# Designing a minibinder against PilZ

The target is the bacterial pilus assembly protein PilZ.

Target sequence: MLSNLLGTKKQDEVTTRRRYTRRSKDRCVTMINDNMFPVIDWSLGGVQIACDEKRFGLGDKAEIALKFQLRDDIIDVPHQAHVVRKNRGRVAFEFEPLNKETRDLFQLVVDDFMANEFIDSQTV

Starting binder sequence: NIIERVQELYRIYVKRGGSPERAEKFIEIMMKEIKENAEELSEEDAEFLLLLLEFLKFDIKQARQ

This is the structural model for those sequences.
């Protein structure tokens, strides 16, 4: 009873660290086996998509491609991933380790999106 | 459903090299249907469908070059 509340207070400081910043509401989709799915959020470590979760099993491996709309270009970033979590209407993938080229492509996309967000914040 | 119809259009044009003119016409029809049926679609679904149509329009434009 009270001990649970006191234990919770002692553990308020989170020891778990995020590896990558999660982004949402970006102009992107995830393509898997010629199907495109909405992106709920994504990072350099993975992506969560909206779909019928029965389409995938935990631990399923897939080649996924994040398709990003930049200002005047579309960039596809294909990479291997596996299912790490399923919830009602959602599936989360963890990327296999990124090589330098793939990580640089993801970083280019993040930089472009952040630059546009900065520009948009200057228009008042 | 409308999501599957849009995805099939993308597969036909992008993957199988369908007619750009026919694809452009279907895009216009699909955008009109999304807007006219907005109450039946969640905001997330409508945003996703419109984004797919923008990707298809861009790919059609690139293929004509």
């Amino acid at each position: 009873m009270l001990s649970n509340l006191l234990g919770t207070k002692k553990q308020d400081e989170v020891t778990t660290r995020r590896r990558y910043t999660r982004r949402s509401k970006d102009r992107c989709v995830t393509m898997i086996n010629d199907n495109m799915f909405p992106v709920i959020d994504w990072s350099l470590g993975g992506v969560q998509i909206a779909c019928d979760e029965k389409r995938f099993g935990l631990g399923d491996k897939a080649e996924i491609a994040l398709k990003f709309q930049l200002r005047d270009d579309i960039i596809d970033v294909p990479h291997q991933a596996h299912v790490v979590r399923k919830n009602r209407g959602r599936v989360a993938f963890e990327f296999e380790p990124l090589n330098k080229e793939t990580r640089d492509l993801f970083q280019l996309v993040v930089d472009d999106f952040m630059a546009n967000e900065f520009i948009d914040s200057q228009t008042v | 459903n409308i999501i599957e119809r849009v995805q099939e259009l993308y597969r036909i044009y992008v993957k199988r090299g369908g007619s750009p003119e026919r694809a452009e016409k279907f895009i216009e029809i699909m955008m009109k249907e999304i807007k006219e049926n907005a109450e039946e679609l969640s905001e997330e679904d409508a945003e996703f469908l419109l984004l797919l149509l923008e990707f298809l329009k861009f790919d059609i434009k690139q293929a004509r070059q």

All structures and binding effects described here are predicted rather than measured.

1. What does the binder swap Y10->K do in helix 1? The variant scores below the starting design, which remains the current lead. Y10 rests against target M36 and hydrogen-bonds to target K67. The lysine variant cannot be placed reliably, so repulsion from K67 is only a possible cause.

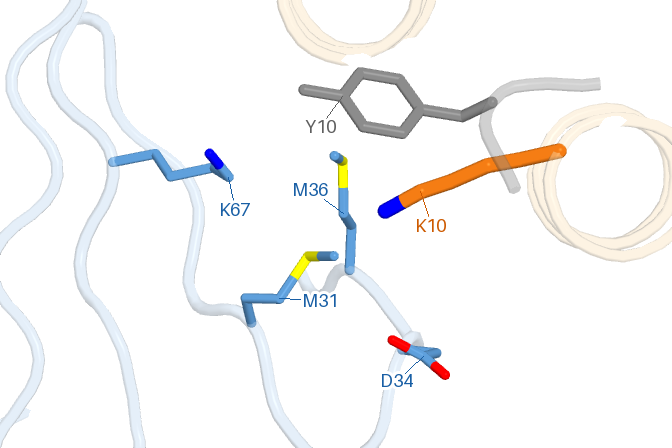
Y10->K beside target M31, D34, M36 and K67, with the old side chain gray, the new one orange and target residues blue. Here and below, any dashes link polar atoms that lie close in one sampled model; only those that persist from model to model count as bonds in the text.

2. How does F48->V in helix 3 fare? It scores about level with the current lead and is not kept. F48 lies across target V29, M36, F37 and P38, whereas valine reaches only P38. New contacts elsewhere, including binder L52 with target P38, may offset the loss.

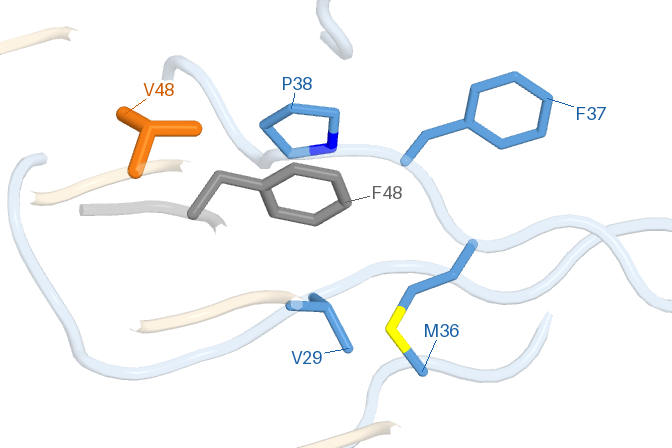
F48->V with target V29, M36, F37 and P38.

3. What follows from L50->E in helix 3? This swap is expected to help, and the variant becomes the current lead. Leucine has no lasting contact with PilZ, but glutamate forms a salt bridge with target R27. Pairing opposite charges probably puts an idle position to use.

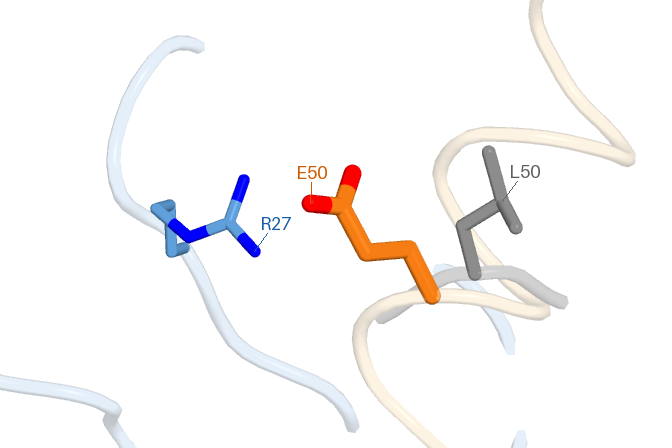
L50->E with target R27.

4. How do R11->Q and E54->D perform together? The pair is inferior by the score and is dropped. Binder R11 hydrogen-bonds to target N35 and the D34 backbone, while glutamine merely rests on N35. Binder E54 only grazes target Q69 and I74; aspartate instead pairs with target R27, and the salt bridges from binder E50 to R27 and binder D59 to target K67 disappear. Competition for R27 may contribute, but neither swap is tested alone.

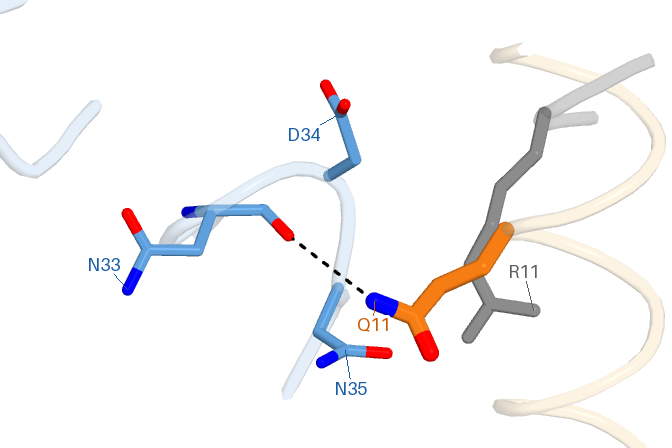
R11->Q with target N33, D34 and N35.

5. What happens with E47->L and L51->V in helix 3? The variant scores above the current lead and replaces it. Leucine packs against target K25, where E47 had no stable partner. Valine retains the contacts of L51 with target R27 and V29 and adds C28, while binder E43 gains a salt bridge to K25. A closer fit along this stretch may explain the gain, which belongs to the swaps jointly.

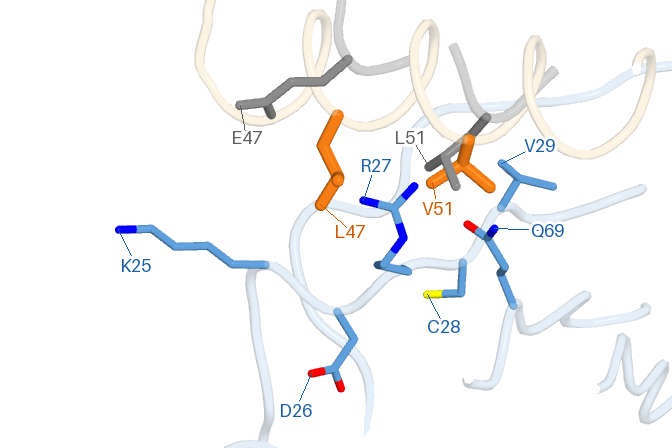
L51->V and E47->L with target K25, D26, R27, C28, V29 and Q69.

6. Where does a variant with Q7->V and E54->N stand? It roughly ties with the current lead, so neither swap carries forward. In helix 1, valine gives up the hydrogen bond from Q7 to the backbone of target M36. Asparagine stays against target Q69 and adds a hydrogen bond to it. The effects could cancel, or both could be small.

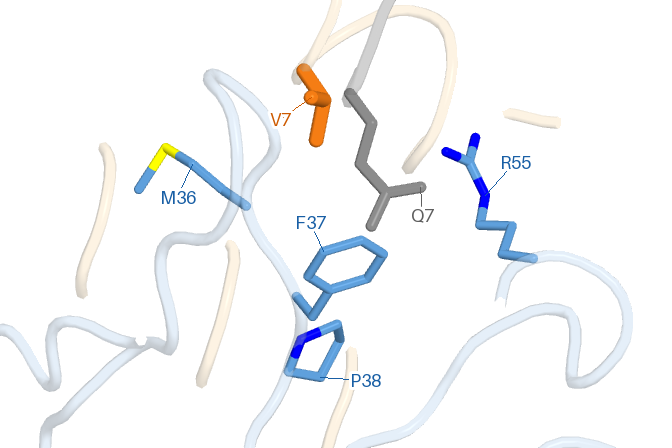
Q7->V with target M36, F37, P38 and R55.

7. What is the effect of F58->Y in helix 3? It is expected to make little difference, and F58 stays. Either ring leans on target I74, and the added hydroxyl finds no evident partner.

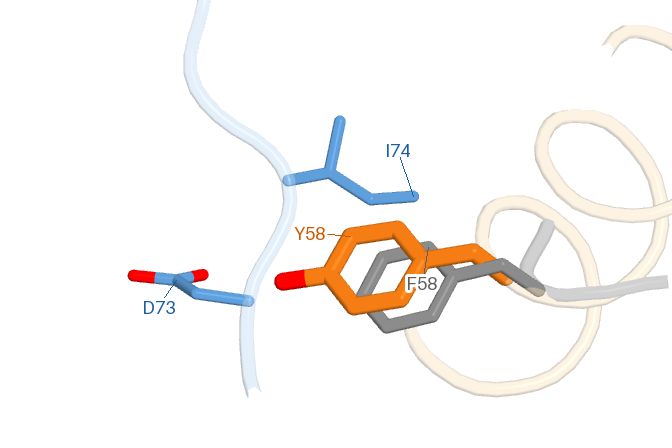
F58->Y with target D73 and I74.

8. How does F55->W in helix 3 compare with the current lead? It scores far below and is set aside. F55 sits among target V29, K67, F68, Q69 and I74. Tryptophan holds on to K67 and I74 and reaches target M36, but leaves V29, F68 and Q69. The larger ring appears unable to settle into the same space.

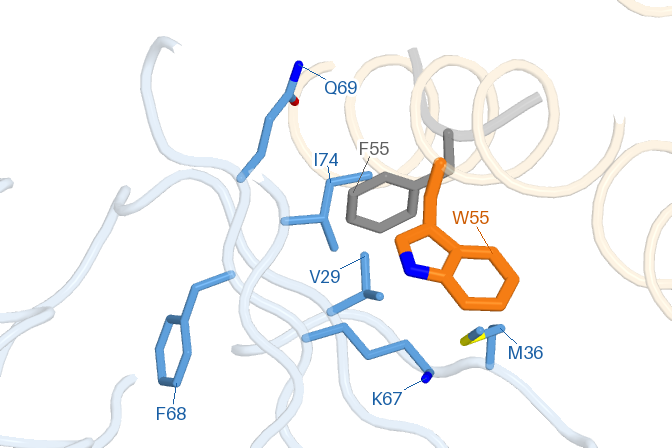
F55->W with target V29, M36, K67, F68, Q69 and I74.

9. What comes of V51->K? The swap is expected to hurt greatly, so V51 remains. Valine nestles against target R27, C28 and V29, and no dependable bound arrangement emerges with lysine. A long, positively charged side chain plausibly suits neither the close packing nor the nearby R27.

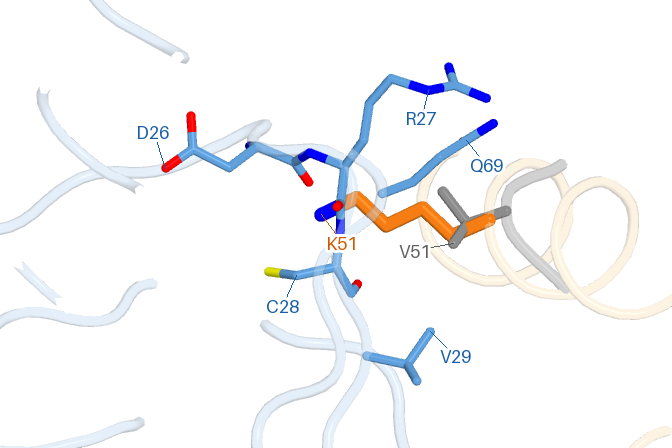
V51->K laid onto the earlier design's pose, with target D26, R27, C28, V29 and Q69.

10. What do E44->H, L47->N and F48->I do in combination? By the score the variant is far inferior, and the current lead stands. Histidine keeps the contact of E44 with target I40 and adds a hydrogen bond to its backbone. However, asparagine loses leucine's hold on target K25, and isoleucine retains only target P38 from the patch under F48. The binder shifts, breaking its salt bridges to target K25 and R27. Since valine was tolerated at position 48, losing the ring is not clearly the cause.

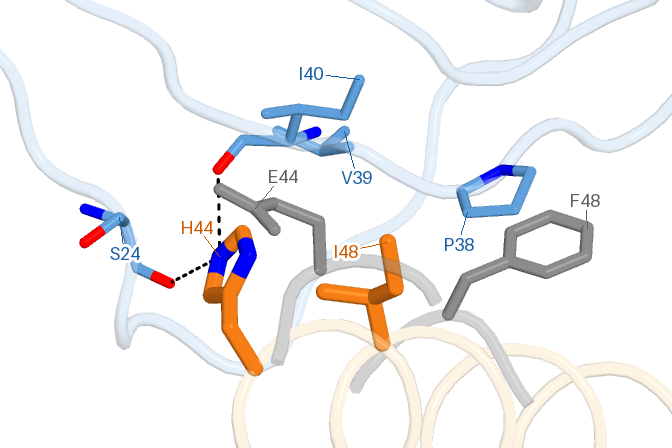
F48->I and E44->H, with the old binder laid onto the new pose beside target S24, P38, V39 and I40.

11. How does F55->Y turn out? This variant scores far below the current lead and is discarded. Like tryptophan, tyrosine touches target M36, K67 and I74 but forfeits phenylalanine's contacts with V29, F68 and Q69. Even an extra hydroxyl seems to be more than the site accommodates.

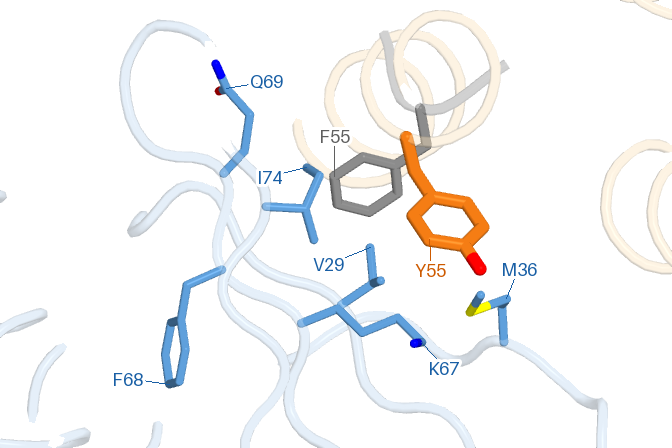
F55->Y with target V29, M36, K67, F68, Q69 and I74.

12. What results from V14->A, D45->E and F55->V? The combination is superior by the score and becomes the current lead. Binder position 14 skims target D34 before and after, and position 45 loses a faint contact with target P38. V55 keeps only target K67 and I74, while binder L47 gains target R27 and binder F58 gains target D73. A smaller residue at 55 may let helix 3 seat better, consistent with the results for larger rings, though no swap can be credited alone.

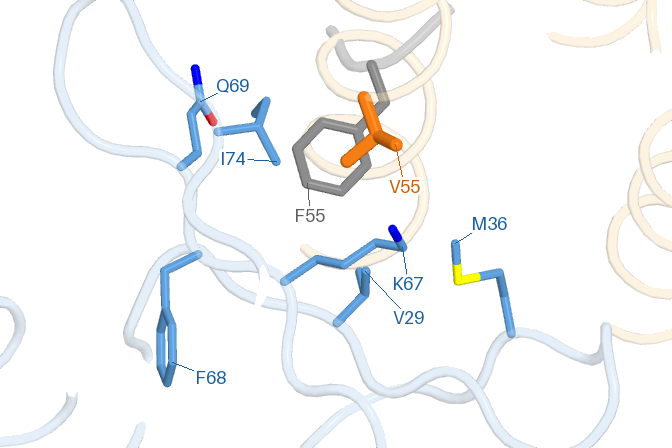
F55->V with target V29, M36, K67, F68, Q69 and I74.

13. What does R11->S do in helix 1? The score is essentially unchanged, and R11 is retained. In the current lead, arginine only brushes target D34 and N35, as does serine, so there is apparently little to lose.

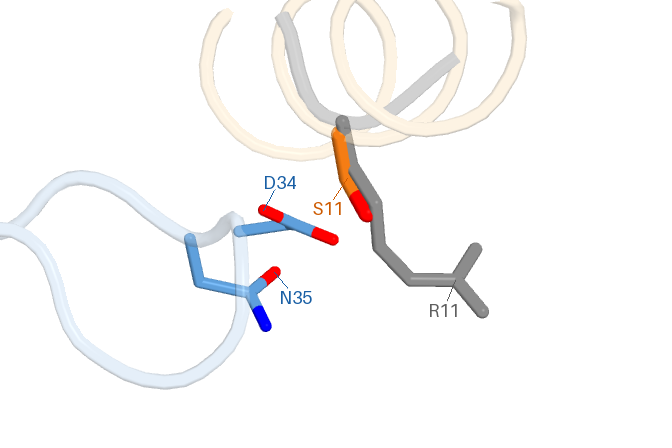
R11->S with target D34 and N35.

14. How does the binder respond to F48->Y? The swap is expected to hurt and is not adopted. Tyrosine preserves the packing on target V29, M36, F37 and P38, and even adds a hydrogen bond to the M36 backbone. These contacts do not explain the decline, although burying a hydroxyl may cost more than the bond returns.

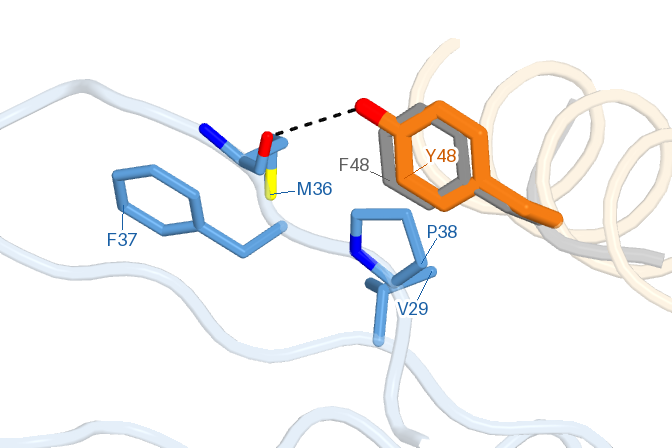
F48->Y with target V29, M36, F37 and P38.

15. Where does E43->F in helix 3 leave the design? The variant scores on a par with the current lead, which keeps E43. Phenylalanine still lies against target K25 but cannot form glutamate's salt bridge. That charge pair therefore seems replaceable.

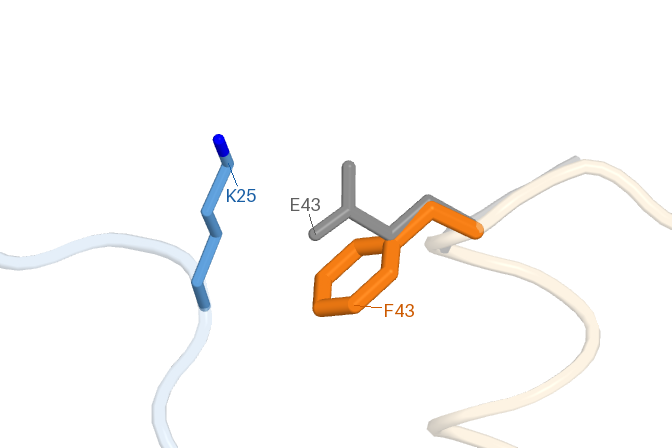
E43->F with target K25.

16. What is the outcome of F26->V in helix 2? Scoring above the current lead, this variant takes its place. Neither side chain makes a persistent contact with PilZ. Elsewhere, binder R11 gains packing on target N35, and binder E43 loses packing on target K25. The contacts offer no clear explanation; an effect on how the binder's helices fit together is possible.

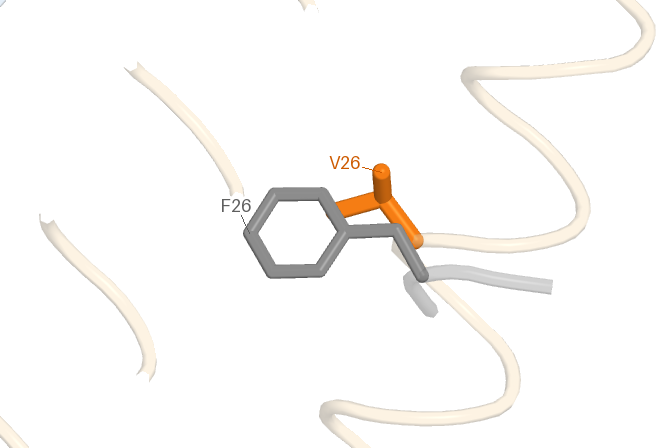
F26->V, with no target residue near enough to draw.

17. How does V51->A perform? It is inferior by the score, and valine stays. Alanine still meets target R27 and C28 but no longer reaches V29, and binder L47 comes away from R27. A methyl group is probably too small to fill this site.

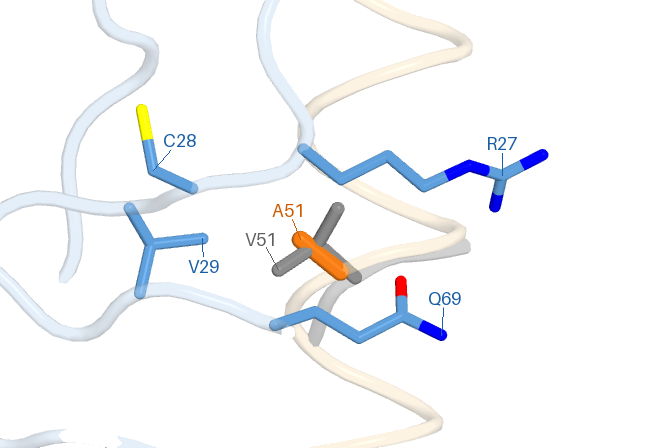
V51->A with target R27, C28, V29 and Q69.

The best design overall is variant 16, which carries V14->A, F26->V, D45->E, E47->L, L50->E, L51->V and F55->V. It scores far above the starting design, and its interface is predicted with confidence.

Final binder sequence: NIIERVQELYRIYAKRGGSPERAEKVIEIMMKEIKENAEELSEEEALFLEVLLEVLKFDIKQARQ

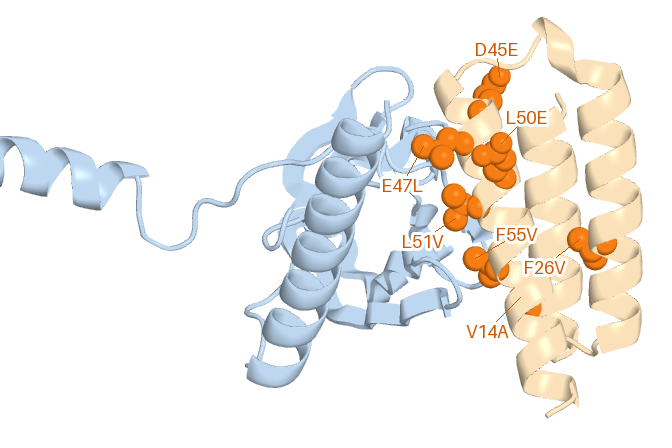
The final complex, with the target pale blue, the binder pale orange and side chains that differ from the start as orange spheres.

The predictions favor a binder whose helix 3 lays well-sized nonpolar side chains against PilZ. F48 covers target V29 and M36 through P38, although valine does about as well in the starting design. V51 fits against target R27 through V29, L47 against K25 and R27, and L52 against M36. A compact V55 meets target K67 and I74, and either phenylalanine or tyrosine at binder position 58 rests on I74. L47, V51 and V55 all arrive alongside other swaps, so their individual gains are uncertain.

The clearest favored polar feature is glutamate at binder position 50, opposite target R27. Helix 1 adds contacts from Q7 and Y10 to target M36, while binder positions 11 and 43 each tolerate a very different residue. Away from the interface, valine is favored over phenylalanine at binder position 26.

The predictions argue against lysine at binder position 10 or 51, alanine at 51, tyrosine at 48, and especially tyrosine or tryptophan at 55. On this surface, size and charge appear to matter more than simply adding hydrogen bonds.